What a designed minibinder needs against a Peptidase M48 domain protein

The target is the Peptidase M48 domain-containing protein from Halobacteriovoraceae bacterium.

Target sequence: MLSFKKKLNFFSSKEQFINWFFTHPDHRWILSDRYIQANILDFFDTFPLKIINKIYETQEVTLHPSSGMFACSVQNSSKSVIIVFPELKKFLGAPFPGWAHAVLAHEFGHLYHEHGKKWIDPLEAQVEADSFAIELGHMEQLANFLEERPESIEKRTRLSYLTSKYFQNH

Starting binder (the first reference): MEKRIKKLKKKIKKALKTANPQAAMLLDQLYDSVEDLEEEYEEVKDDEDSEEELEELEDELDSLEVIFEVVSENLDDPRVFWFL

Predicted structure:
């Protein structure tokens, strides 16, 4: 048995996590929209319980809408937030989420890898977060998102990584 | 609610004076969200039929305050902010 001393959260089942997440006071905005609720439930369906516990054992993560572009994670010592900007919220509220799951997974990837708690090359961190989304099955959504971005060295680097992983895995 | 909105706007402007570039970007965006919320509040505050709308605005303000709390704890640490 692993030591659980100093763990912030521990879920014994995915159903327990889902109940905690959807009953959290900060997530009432999710419950007010049936498509957002369904799309977030589908999003977490791809998470193995061990990955959820890896993320939440050291930090509480809540989602918060605000003005801005797409998404941002802010990782404090024990309280982290993912800020959901209007375009992402719009896709989460649609019958088919487009690239929204990949973008949300990318932000959870930053929290999973604890990028807010270490010094890391920015492009390396972006690739690690992309890898997290790919492992959860969102490669196609992520590619679609990146193809829509303005041309940049970052875009080409991240797309090249996805192409590399596609050929390794297919 | 009006007092909370004005207080949050003041806190954001004060935080912007010492924020690193990543925090400042989020604080600018947060300020815009608070201004949008303020406009919505002003439209409905005197409406008799606005109880549900006011509850939704209260929840939104609570959420914006959580964002501010997390960002304001890291005004001098850019490592914690990760944009898509």
């Amino acid at each position: 048995m692993l030591s659980f001393k100093k763990k912030l959260n521990f879920f014994s089942s995915k159903e327990q996590f889902i109940n905690w997440f959807f009953t959290h006071p900060d997530h009432r905005w999710i419950l007010s929209d049936r498509y957002i609720q369904a799309n977030i439930l589908d999003f977490f369906d791809t998470f193995p319980l061990k990955i959820i516990n890896k993320i939440y054992e050291t930090q509480e993560v809540t989602l918060h809408p605000s003005s801005g572009m797409f998404a941002c994670s802010v990782q404090n010592s024990s309280k982290s937030v993912i800020i959901v900007f209007p375009e992402l919220k719009k896709f989460l509220g649609a019958p088919f989420p487009g690239w929204a799951h990949a973008v949300l997974a990318h932000e959870f990837g930053h929290l999973y890898h604890e990028h807010g708690k270490k010094w890391i090359d920015p492009l390396e961190a972006q690739v690690e977060a992309d890898s997290f989304a790919i492992e959860l099955g969102h490669m196609e959504q992520l590619a679609n998102f990146l193809e829509e971005r303005p041309e940049s060295i970052e875009k080409r680097t991240r797309l090249s990584y996805l192409t590399s992983k596609y050929f390794q895995n297919h | 609610m009006e007092k909370r909105i004005k207080k949050l706007k003041k806190k954001i402007k004060k935080a912007l004076k010492t924020a690193n570039p990543q925090a400042a970007m989020l604080l600018d965006q947060l300020y815009d969200s608070v201004e949008d919320l303020e406009e919505e509040y002003e439209e409905v505050k005197d409406d008799e039929d606005s109880e549900e709308e006011l509850e939704e605005l209260e929840d939104e303000l609570d959420s914006l305050e959580v964002i501010f709390e997390v960002v304001s704890e890291n005004l001098d640490d850019p490592r914690v902010f990760w944009f898509l």

Every verdict on binding here is a prediction that rests on a modelled interface, and the structures are computed too; nothing was measured.

1. The first candidate carries Leu30→His + Phe81→Trp + Leu84→Asn, and it is predicted to impair binding strongly, so the reference stays as it is. Leu84 sits in the binder's C-terminal loop, where its side chain lies among the target's Phe70, Val103, His106 and Phe145. Asn84 keeps Phe70 and Phe145 but loses the contacts with Val103 and His106, although its side chain gains a hydrogen bond to the backbone of the target's Ala71. A likely reason is that a polar amide suits this largely nonpolar pocket poorly. The other two swaps change little locally: residue 30, in helix 2, only grazes the target's Ser66 either way, and residue 81, in the strand, stays against Val74.

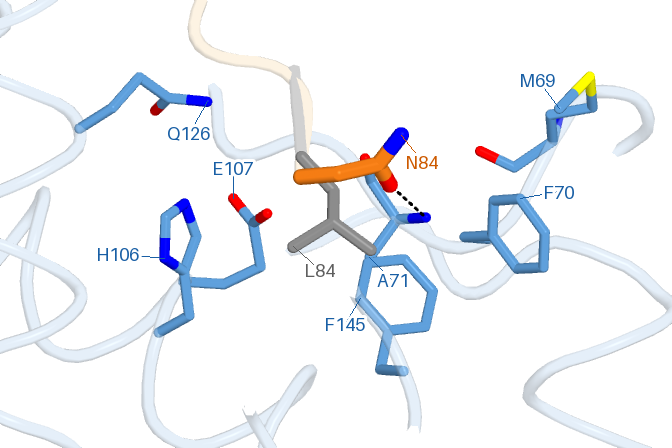
Close-up of the binder's Leu84→Asn, with the old side chain in gray, the new one in orange, and target residues including Ala71, His106, Glu107 and Phe145 in blue. Only one of the repeated predictions is pictured each time, with dashes for its possible hydrogen bonds; some don't hold up in repeat predictions, and the text doesn't count them.

2. Next come Asp62→Leu + Asn74→Lys + Leu84→Phe. This candidate is expected to enhance affinity, a plain gain, and all three swaps are carried into the new reference. Phe84 still reaches the target's Val103, His106 and Phe145, and adds Leu142 and Leu146. Its backbone, already bonded to Ala71 and Glu107, now also bonds to Gln126 and Arg158. The larger nonpolar ring probably fills the pocket better than Leu did. Elsewhere, Leu62 in helix 3 makes only light contact near the target's Pro25, Asp26 and Arg28, while Lys74 in the loop trades a hydrogen bond to Asn76 for simple contact with it. The three swaps arrive together, so none can be given sole credit.

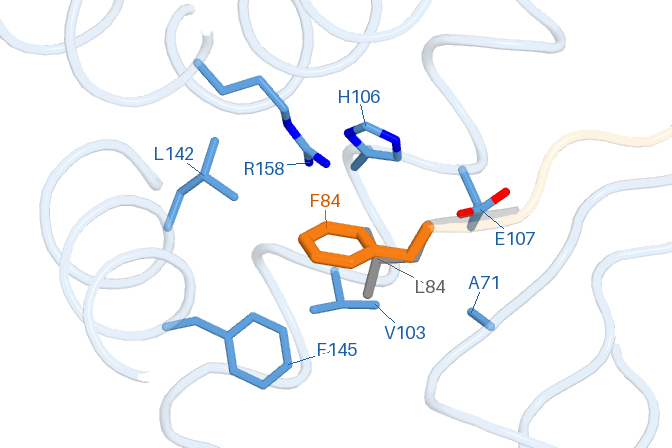
Close-up of the binder's Leu84→Phe, with target residues including Ala71, Val103, Leu142, Phe145 and Arg158.

3. Val70→Met + Glu73→Arg + Phe83→Gln is predicted to impair binding, and the reference is kept. In helix 3, Val70 rests on the target's Val74 and Val81; Met70 keeps both and spreads onto Asn76, Lys79 and Ser80. Its neighbor Glu73 hydrogen-bonds to the target's Asn76, a bond that Arg73 does not make. Gln83, in the strand, still touches the target's Cys72, and its backbone still bonds to Gln126. The lost bond at 73 may contribute, as may a polar side chain at 83 facing Cys72, but the candidate doesn't separate them.

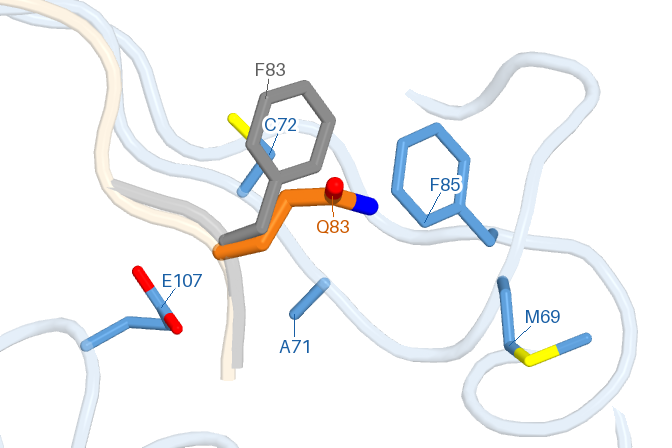
Close-up of the binder's Phe83→Gln, with target residues including Ala71, Cys72, Phe85 and Glu107.

4. Leu30→Ala + Arg79→Gln + Trp82→His is expected to leave affinity about where it was, and the reference is not replaced. Trp82, in the strand, covers the target's His110, His115, Ile120, Pro122 and Ala125, and its side chain bonds to the backbone of His115. His82 keeps the backbone pairing with Ser73 and the contacts with His110 and His115, but gives up the rest. Gln79, in the loop, settles against the target's Gly116 and Lys118, where Arg79 had only brushed that stretch. Gains and losses may roughly cancel. Ala30 touches Ser66 as lightly as Leu30 did.

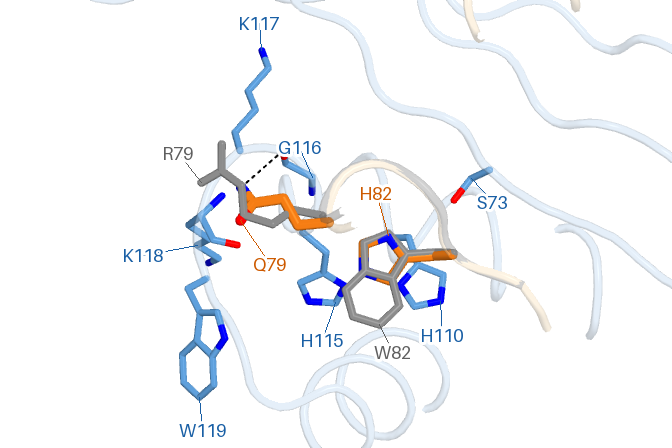
Close-up of the binder's Trp82→His and Arg79→Gln, with target residues including Ser73, His110, His115, Lys118 and Trp119.

5. The swaps here are Leu62→Ile + Lys74→Thr + Phe81→Asp, and the candidate is predicted to impair binding by a large margin. The reference is unchanged. Phe81, in the strand, lies against the target's Val74. Asp81 loses that contact and only skims His115 and Gly116. Replacing a nonpolar ring with a charged group beside a valine is a plausible cause. Thr74 still touches the target's Asn76, and Ile62 keeps only a faint contact with Asp26.

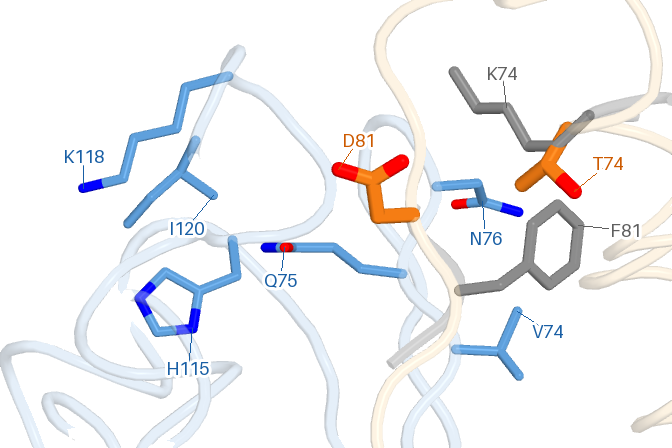
Close-up of the binder's Phe81→Asp and Lys74→Thr, with the old binder laid onto the new pose and target residues including Val74, Asn76, His115 and Lys118.

6. Asp59→Trp + Val70→Ile + Trp82→Tyr is expected to reduce affinity, and the reference holds. Asp59, in helix 3, forms a salt bridge with the target's Arg28 and also touches Trp29. Trp59 lies against Arg28 and Ser32 but has no charge to pair with the arginine, which may be part of the cost. Ile70 keeps the contacts with Val74 and Val81 and adds Lys79. Tyr82 retains His110, His115, Ala125 and the bond to the backbone of His115, while losing Ile120 and Pro122.

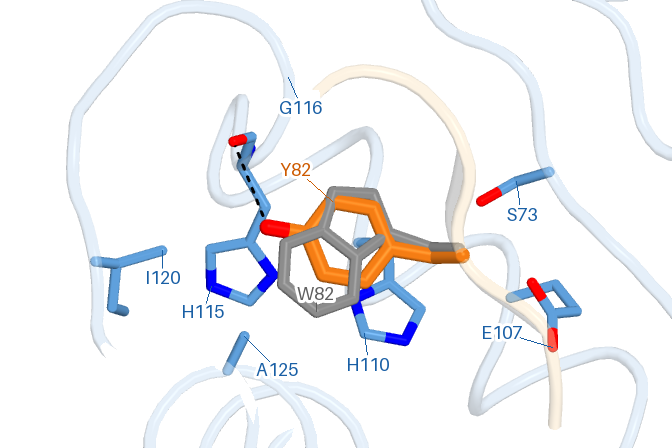
Close-up of the binder's Trp82→Tyr, with target residues including Ser73, His110, His115, Ile120 and Ala125.

7. With Leu30→Phe + Asp59→Ala + Val80→Leu, binding is predicted to be impaired strongly, so nothing is carried forward. Ala59 has no lasting contact with the target, which means the salt bridge to Arg28 is gone along with the contact with Trp29. Val80, in the loop before the strand, pairs with the target's Gln75 through its backbone and touches Gln75 and Gly116 with its side chain. Leu80 keeps only the backbone pairing. The missing charge at 59 is a reasonable suspect, though the change at 80 can't be excluded. Phe30 still only grazes Ser66.

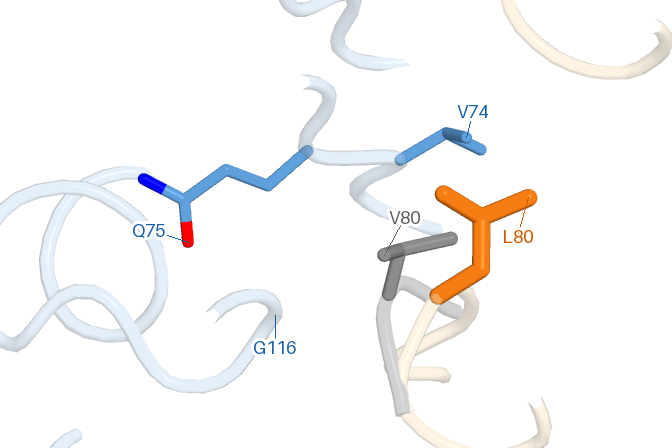
Close-up of the binder's Val80→Leu, with the target residues Val74, Gln75 and Gly116.

8. Lys74→His + Trp82→Glu + Phe84→Ser is a candidate expected to reduce affinity greatly, and the reference remains. Ser84 keeps its backbone pairing with the target's Ala71, but its side chain no longer reaches Val103, His106, Leu142, Phe145 or Leu146. A small polar group probably leaves that pocket poorly filled. Glu82 holds on to His110 and His115 but loses Ile120, Pro122, Ala125 and the side-chain bond to the backbone of His115. His74 actually gains a hydrogen bond to the target's Asn76, which is evidently not enough to compensate.

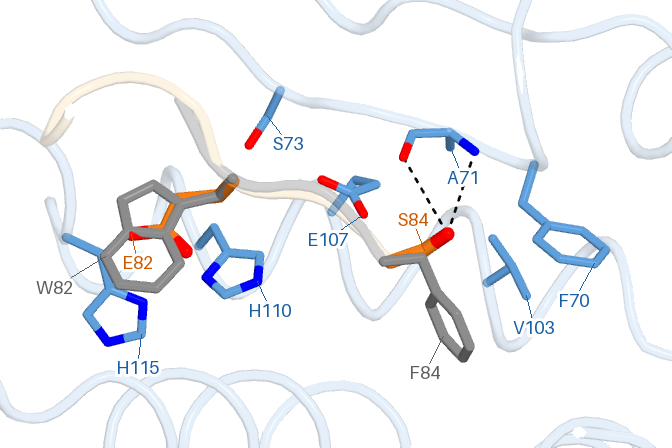
Close-up of the binder's Phe84→Ser and Trp82→Glu, with target residues including Ala71, Ser73, Val103, Glu107 and His110.

9. This candidate joins Leu30→Ala + Val70→Phe + Phe83→Tyr. It is predicted to impair binding by a wide margin, and the reference stands. Phe70 loses the target's Val74 and instead touches Asn76, Lys79, Ser80 and Val81. Its greater bulk may not fit where the smaller Val sat. Tyr83 has the same listed contacts as Phe83, with Cys72 and, through its backbone, Gln126, so the contacts show no reason to blame it or to clear it. Ala30 again makes little difference to the light touch on Ser66.

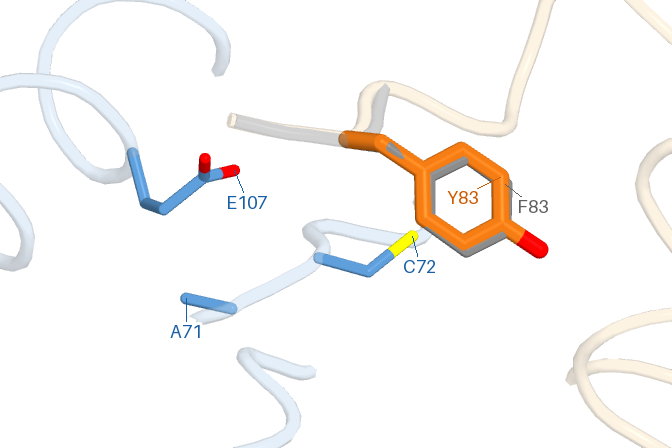
Close-up of the binder's Phe83→Tyr, with the target residues Ala71, Cys72 and Glu107.

10. Glu73→Ser + Arg79→Glu + Phe84→Tyr is expected to reduce affinity sharply, and the reference is retained. Tyr84 keeps Phe145 and all the backbone bonds, but its side chain leaves Val103, His106, Leu142 and Leu146 and sits by Met69 and Phe70 instead. Tyr is Phe plus a polar hydroxyl, and that group may be unwelcome deep in a nonpolar pocket. Ser73 still bonds to the target's Asn76. Glu79 touches Trp119, while the faint contacts of Arg79 with the neighboring loop residues disappear.

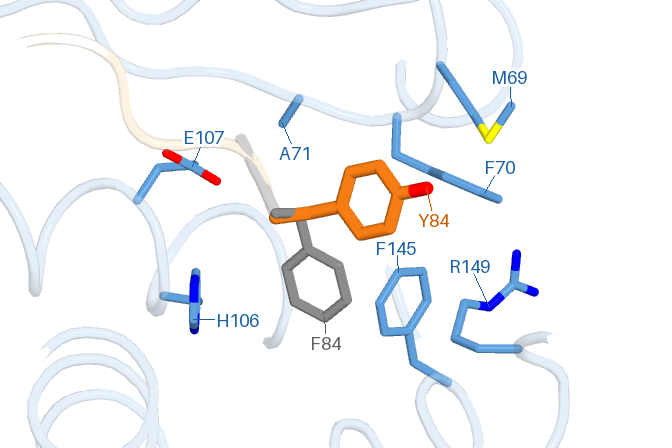
Close-up of the binder's Phe84→Tyr, with target residues including Met69, Phe70, His106 and Phe145.

11. Leu26→Trp + Ser63→Gly + Glu73→Asp is predicted to impair binding strongly, leaving the reference in place. Leu26, in helix 2, touches the target's Cys72 and Ile83; the much larger Trp26 keeps only Ile83. In helix 3, Ser63 hydrogen-bonds to the target's His64, and Gly63, having no side chain, cannot. Asp73 preserves the bond to Asn76. The lost bond at 63 and the bulk at 26 are both plausible contributors.

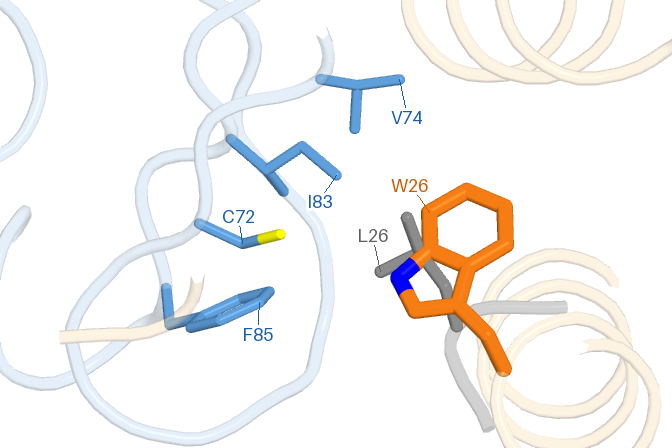
Close-up of the binder's Leu26→Trp, with the target residues Cys72, Val74, Ile83 and Phe85.

12. Three helix 3 swaps, Leu64→Arg + Ile67→Arg + Val71→Ala, make up this candidate, which is expected to reduce affinity greatly. The reference is kept. Before the swaps, Leu64 touches the target's Ser66, Ile67 lies against His64 and Ile83, and Val71 meets Val74. Afterwards the model does not place the binder reliably, so there are no new contacts to interpret. Putting two positive charges on a mostly nonpolar helix face is a likely cause.

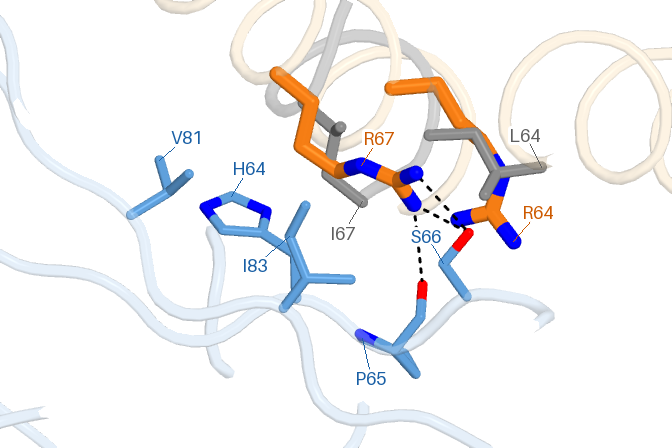
Close-up of the binder's Ile67→Arg and Leu64→Arg, with the target residues His64, Pro65, Ser66, Val81 and Ile83.

13. Val66→Asn + Val80→Trp + Phe83→Tyr is predicted to impair binding by a large amount, and no swap is adopted. Trp80 loses the backbone pairing with the target's Gln75 and makes only passing contact from Ser73 to Gly116. Its size may be what disturbs the pairing. In helix 3, Asn66 exchanges Val66's contact with His64 for a hydrogen bond to Asp26. Tyr83 once more matches the contacts of Phe83.

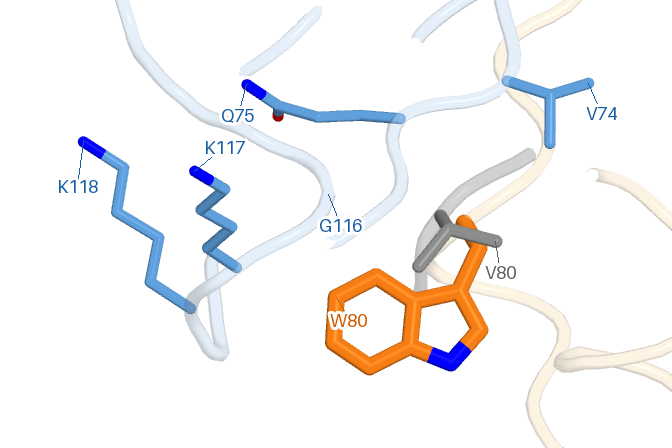
Close-up of the binder's Val80→Trp, with the target residues Val74, Gln75, Gly116, Lys117 and Lys118.

14. Asp36→Asn + Leu62→Tyr + Ile67→His is expected to reduce affinity strongly, and the reference does not change. Tyr62 makes firmer contact with the target's Pro25 and Asp26 than Leu62 did. His67 keeps Ile83 but loses His64, and a more polar ring may be less suited to this spot than Ile. Asn36, in helix 2, brushes Ser67 just as Asp36 did. Better contact at 62 does not rescue the candidate.

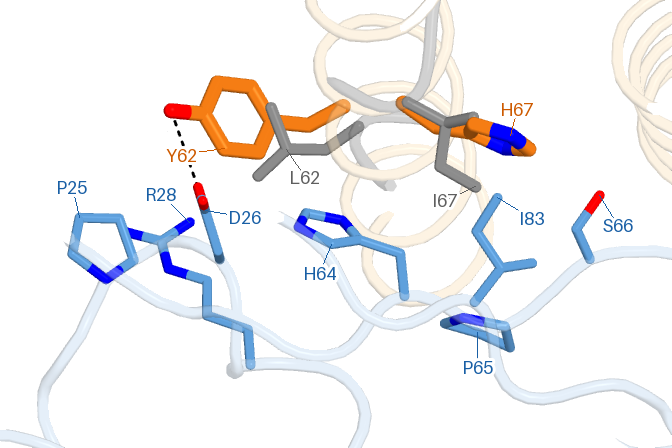
Close-up of the binder's Ile67→His and Leu62→Tyr, with target residues including Pro25, Asp26, His64 and Ile83.

15. Ile67→Thr + Glu73→Gln + Trp82→Asp is predicted to impair binding, and the reference is left alone. Asp82 keeps the backbone pairing with the target's Ser73 and the contact with His110, but loses His115, Ile120, Pro122 and Ala125. Thr67 holds Ile83 and drops His64. Gln73 still bonds to Asn76. The short side chain at 82 covers much less of the target than Trp did, which may explain part of the loss.

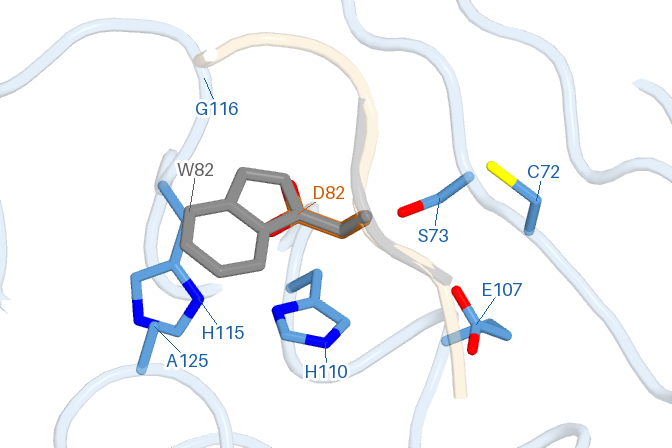
Close-up of the binder's Trp82→Asp, with target residues including Ser73, His110, His115 and Ala125.

16. The candidate with Asp59→Glu + Phe83→Met + Phe84→Asp is expected to reduce affinity by a large margin, so the reference persists. Asp84 gains hydrogen bonds to the target's His106, His110 and Gln126, yet loses the nonpolar contacts of Phe84 and sits close to the target's Glu107. Repulsion between two negative charges is a likely penalty. Met83 still touches Cys72 but loses the backbone bond to Gln126. Glu59 keeps the salt bridge to Arg28 without the contact with Trp29.

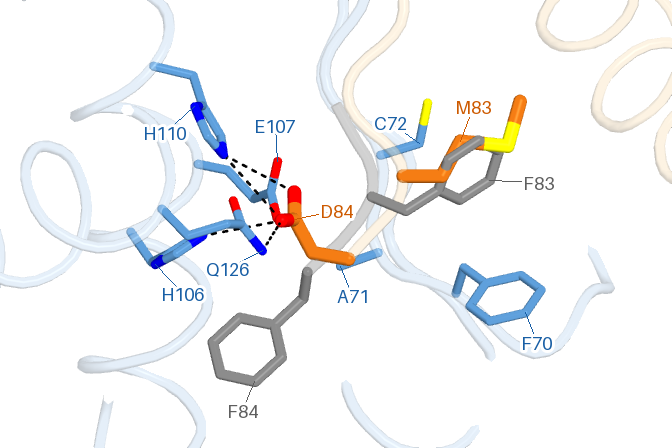
Close-up of the binder's Phe84→Asp and Phe83→Met, with target residues including Cys72, His106, Glu107, His110 and Gln126.

17. Leu26→Val + Gln29→Gly + Trp82→His is predicted to improve binding, a plain gain, and all three swaps enter the new reference. Val26 keeps the target's Ile83 and gives up Cys72. Gly29, in helix 2, retains only a light touch on Ser66 and Ser67. His82 keeps His110, His115 and the side-chain bond to the backbone of His115, but not Ile120, Pro122 or Ala125. Small contacts appear elsewhere, from Val66 to Asp26 and from Val70 to Lys79. On balance the swapped positions touch less of the target, so the contacts do not really explain the gain.

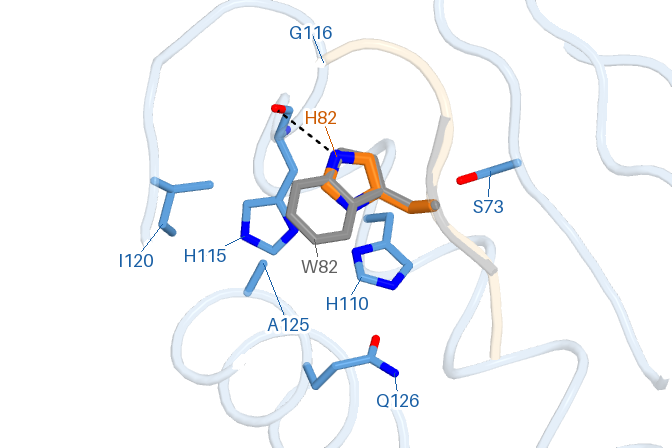
Close-up of the binder's Trp82→His, with target residues including Ser73, His110, His115, Ile120 and Ala125.

18. Glu48→Pro + Glu73→Gln + Asp77→Lys is expected to reduce affinity greatly, and the reference stays. Residues 48 and 77 lie in loops and have no lasting contact with the target before or after. Gln73 keeps the bond to Asn76 and rests against it as well. Contacts are lost away from the swaps: Val26 with Ile83, Glu56 with Ser32, and Asp59 with Trp29. Why this happens is not clear from the contacts.

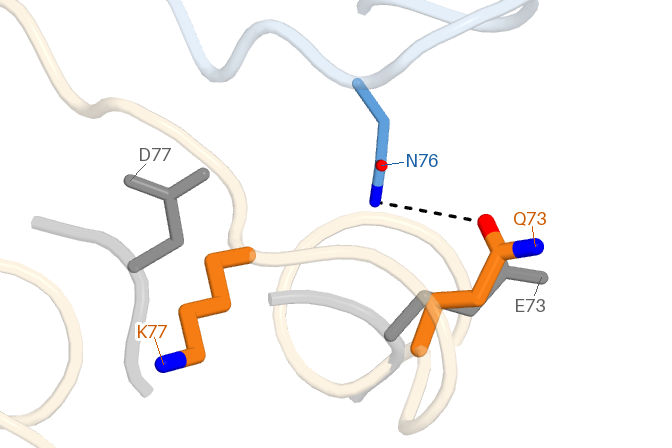
Close-up of the binder's Glu73→Gln and Asp77→Lys, with the target residue Asn76.

The overall best is therefore the reference reached with Leu26→Val + Gln29→Gly + Trp82→His, added to the earlier Asp62→Leu + Asn74→Lys + Leu84→Phe. It is predicted to bind far better than the starting design.

Best design: MEKRIKKLKKKIKKALKTANPQAAMVLDGLYDSVEDLEEEYEEVKDDEDSEEELEELEDELLSLEVIFEVVSEKLDDPRVFHFF

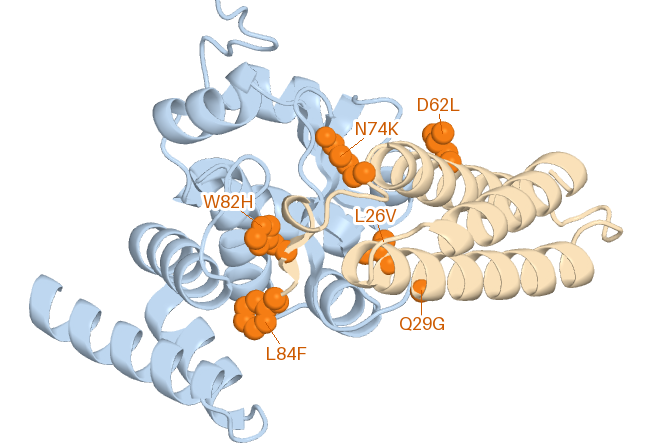
The whole final complex, with the target in pale blue, the binder in pale orange, and the side chains that differ from the start as orange spheres.

What does this target want from a binder? The predictions favor a large, purely nonpolar ring at position 84, set among the target's Val103, His106, Leu142, Phe145 and Leu146. Phe arrives with a gain, while Asn, Ser, Asp and Tyr all appear in candidates that fall far behind. Polar or charged groups look best avoided there.

Along helix 3, they favor modest nonpolar side chains facing the target's His64, Val74, Val81 and Ile83. Val70 does better than the candidates with Met, Ile or Phe, and Ile67 better than those with Arg, His or Thr. Asp59 is worth keeping opposite Arg28: the candidates with Ala, Trp and even Glu all lose, although Glu keeps the salt bridge, so charge alone may not be the whole story.

In the strand and the loop before it, the safer choices are Val80, Phe81 and Phe83, since every replacement tried there sits in a losing candidate. Position 82 accepts His, once with no real change and once within a gain, whereas the candidates with Tyr, Glu and Asp lose. Position 30 hardly meets the target and offers little to work with.

Because the swaps were always made in threes, these are leanings rather than proven rules, and testing single swaps would be the way to firm them up.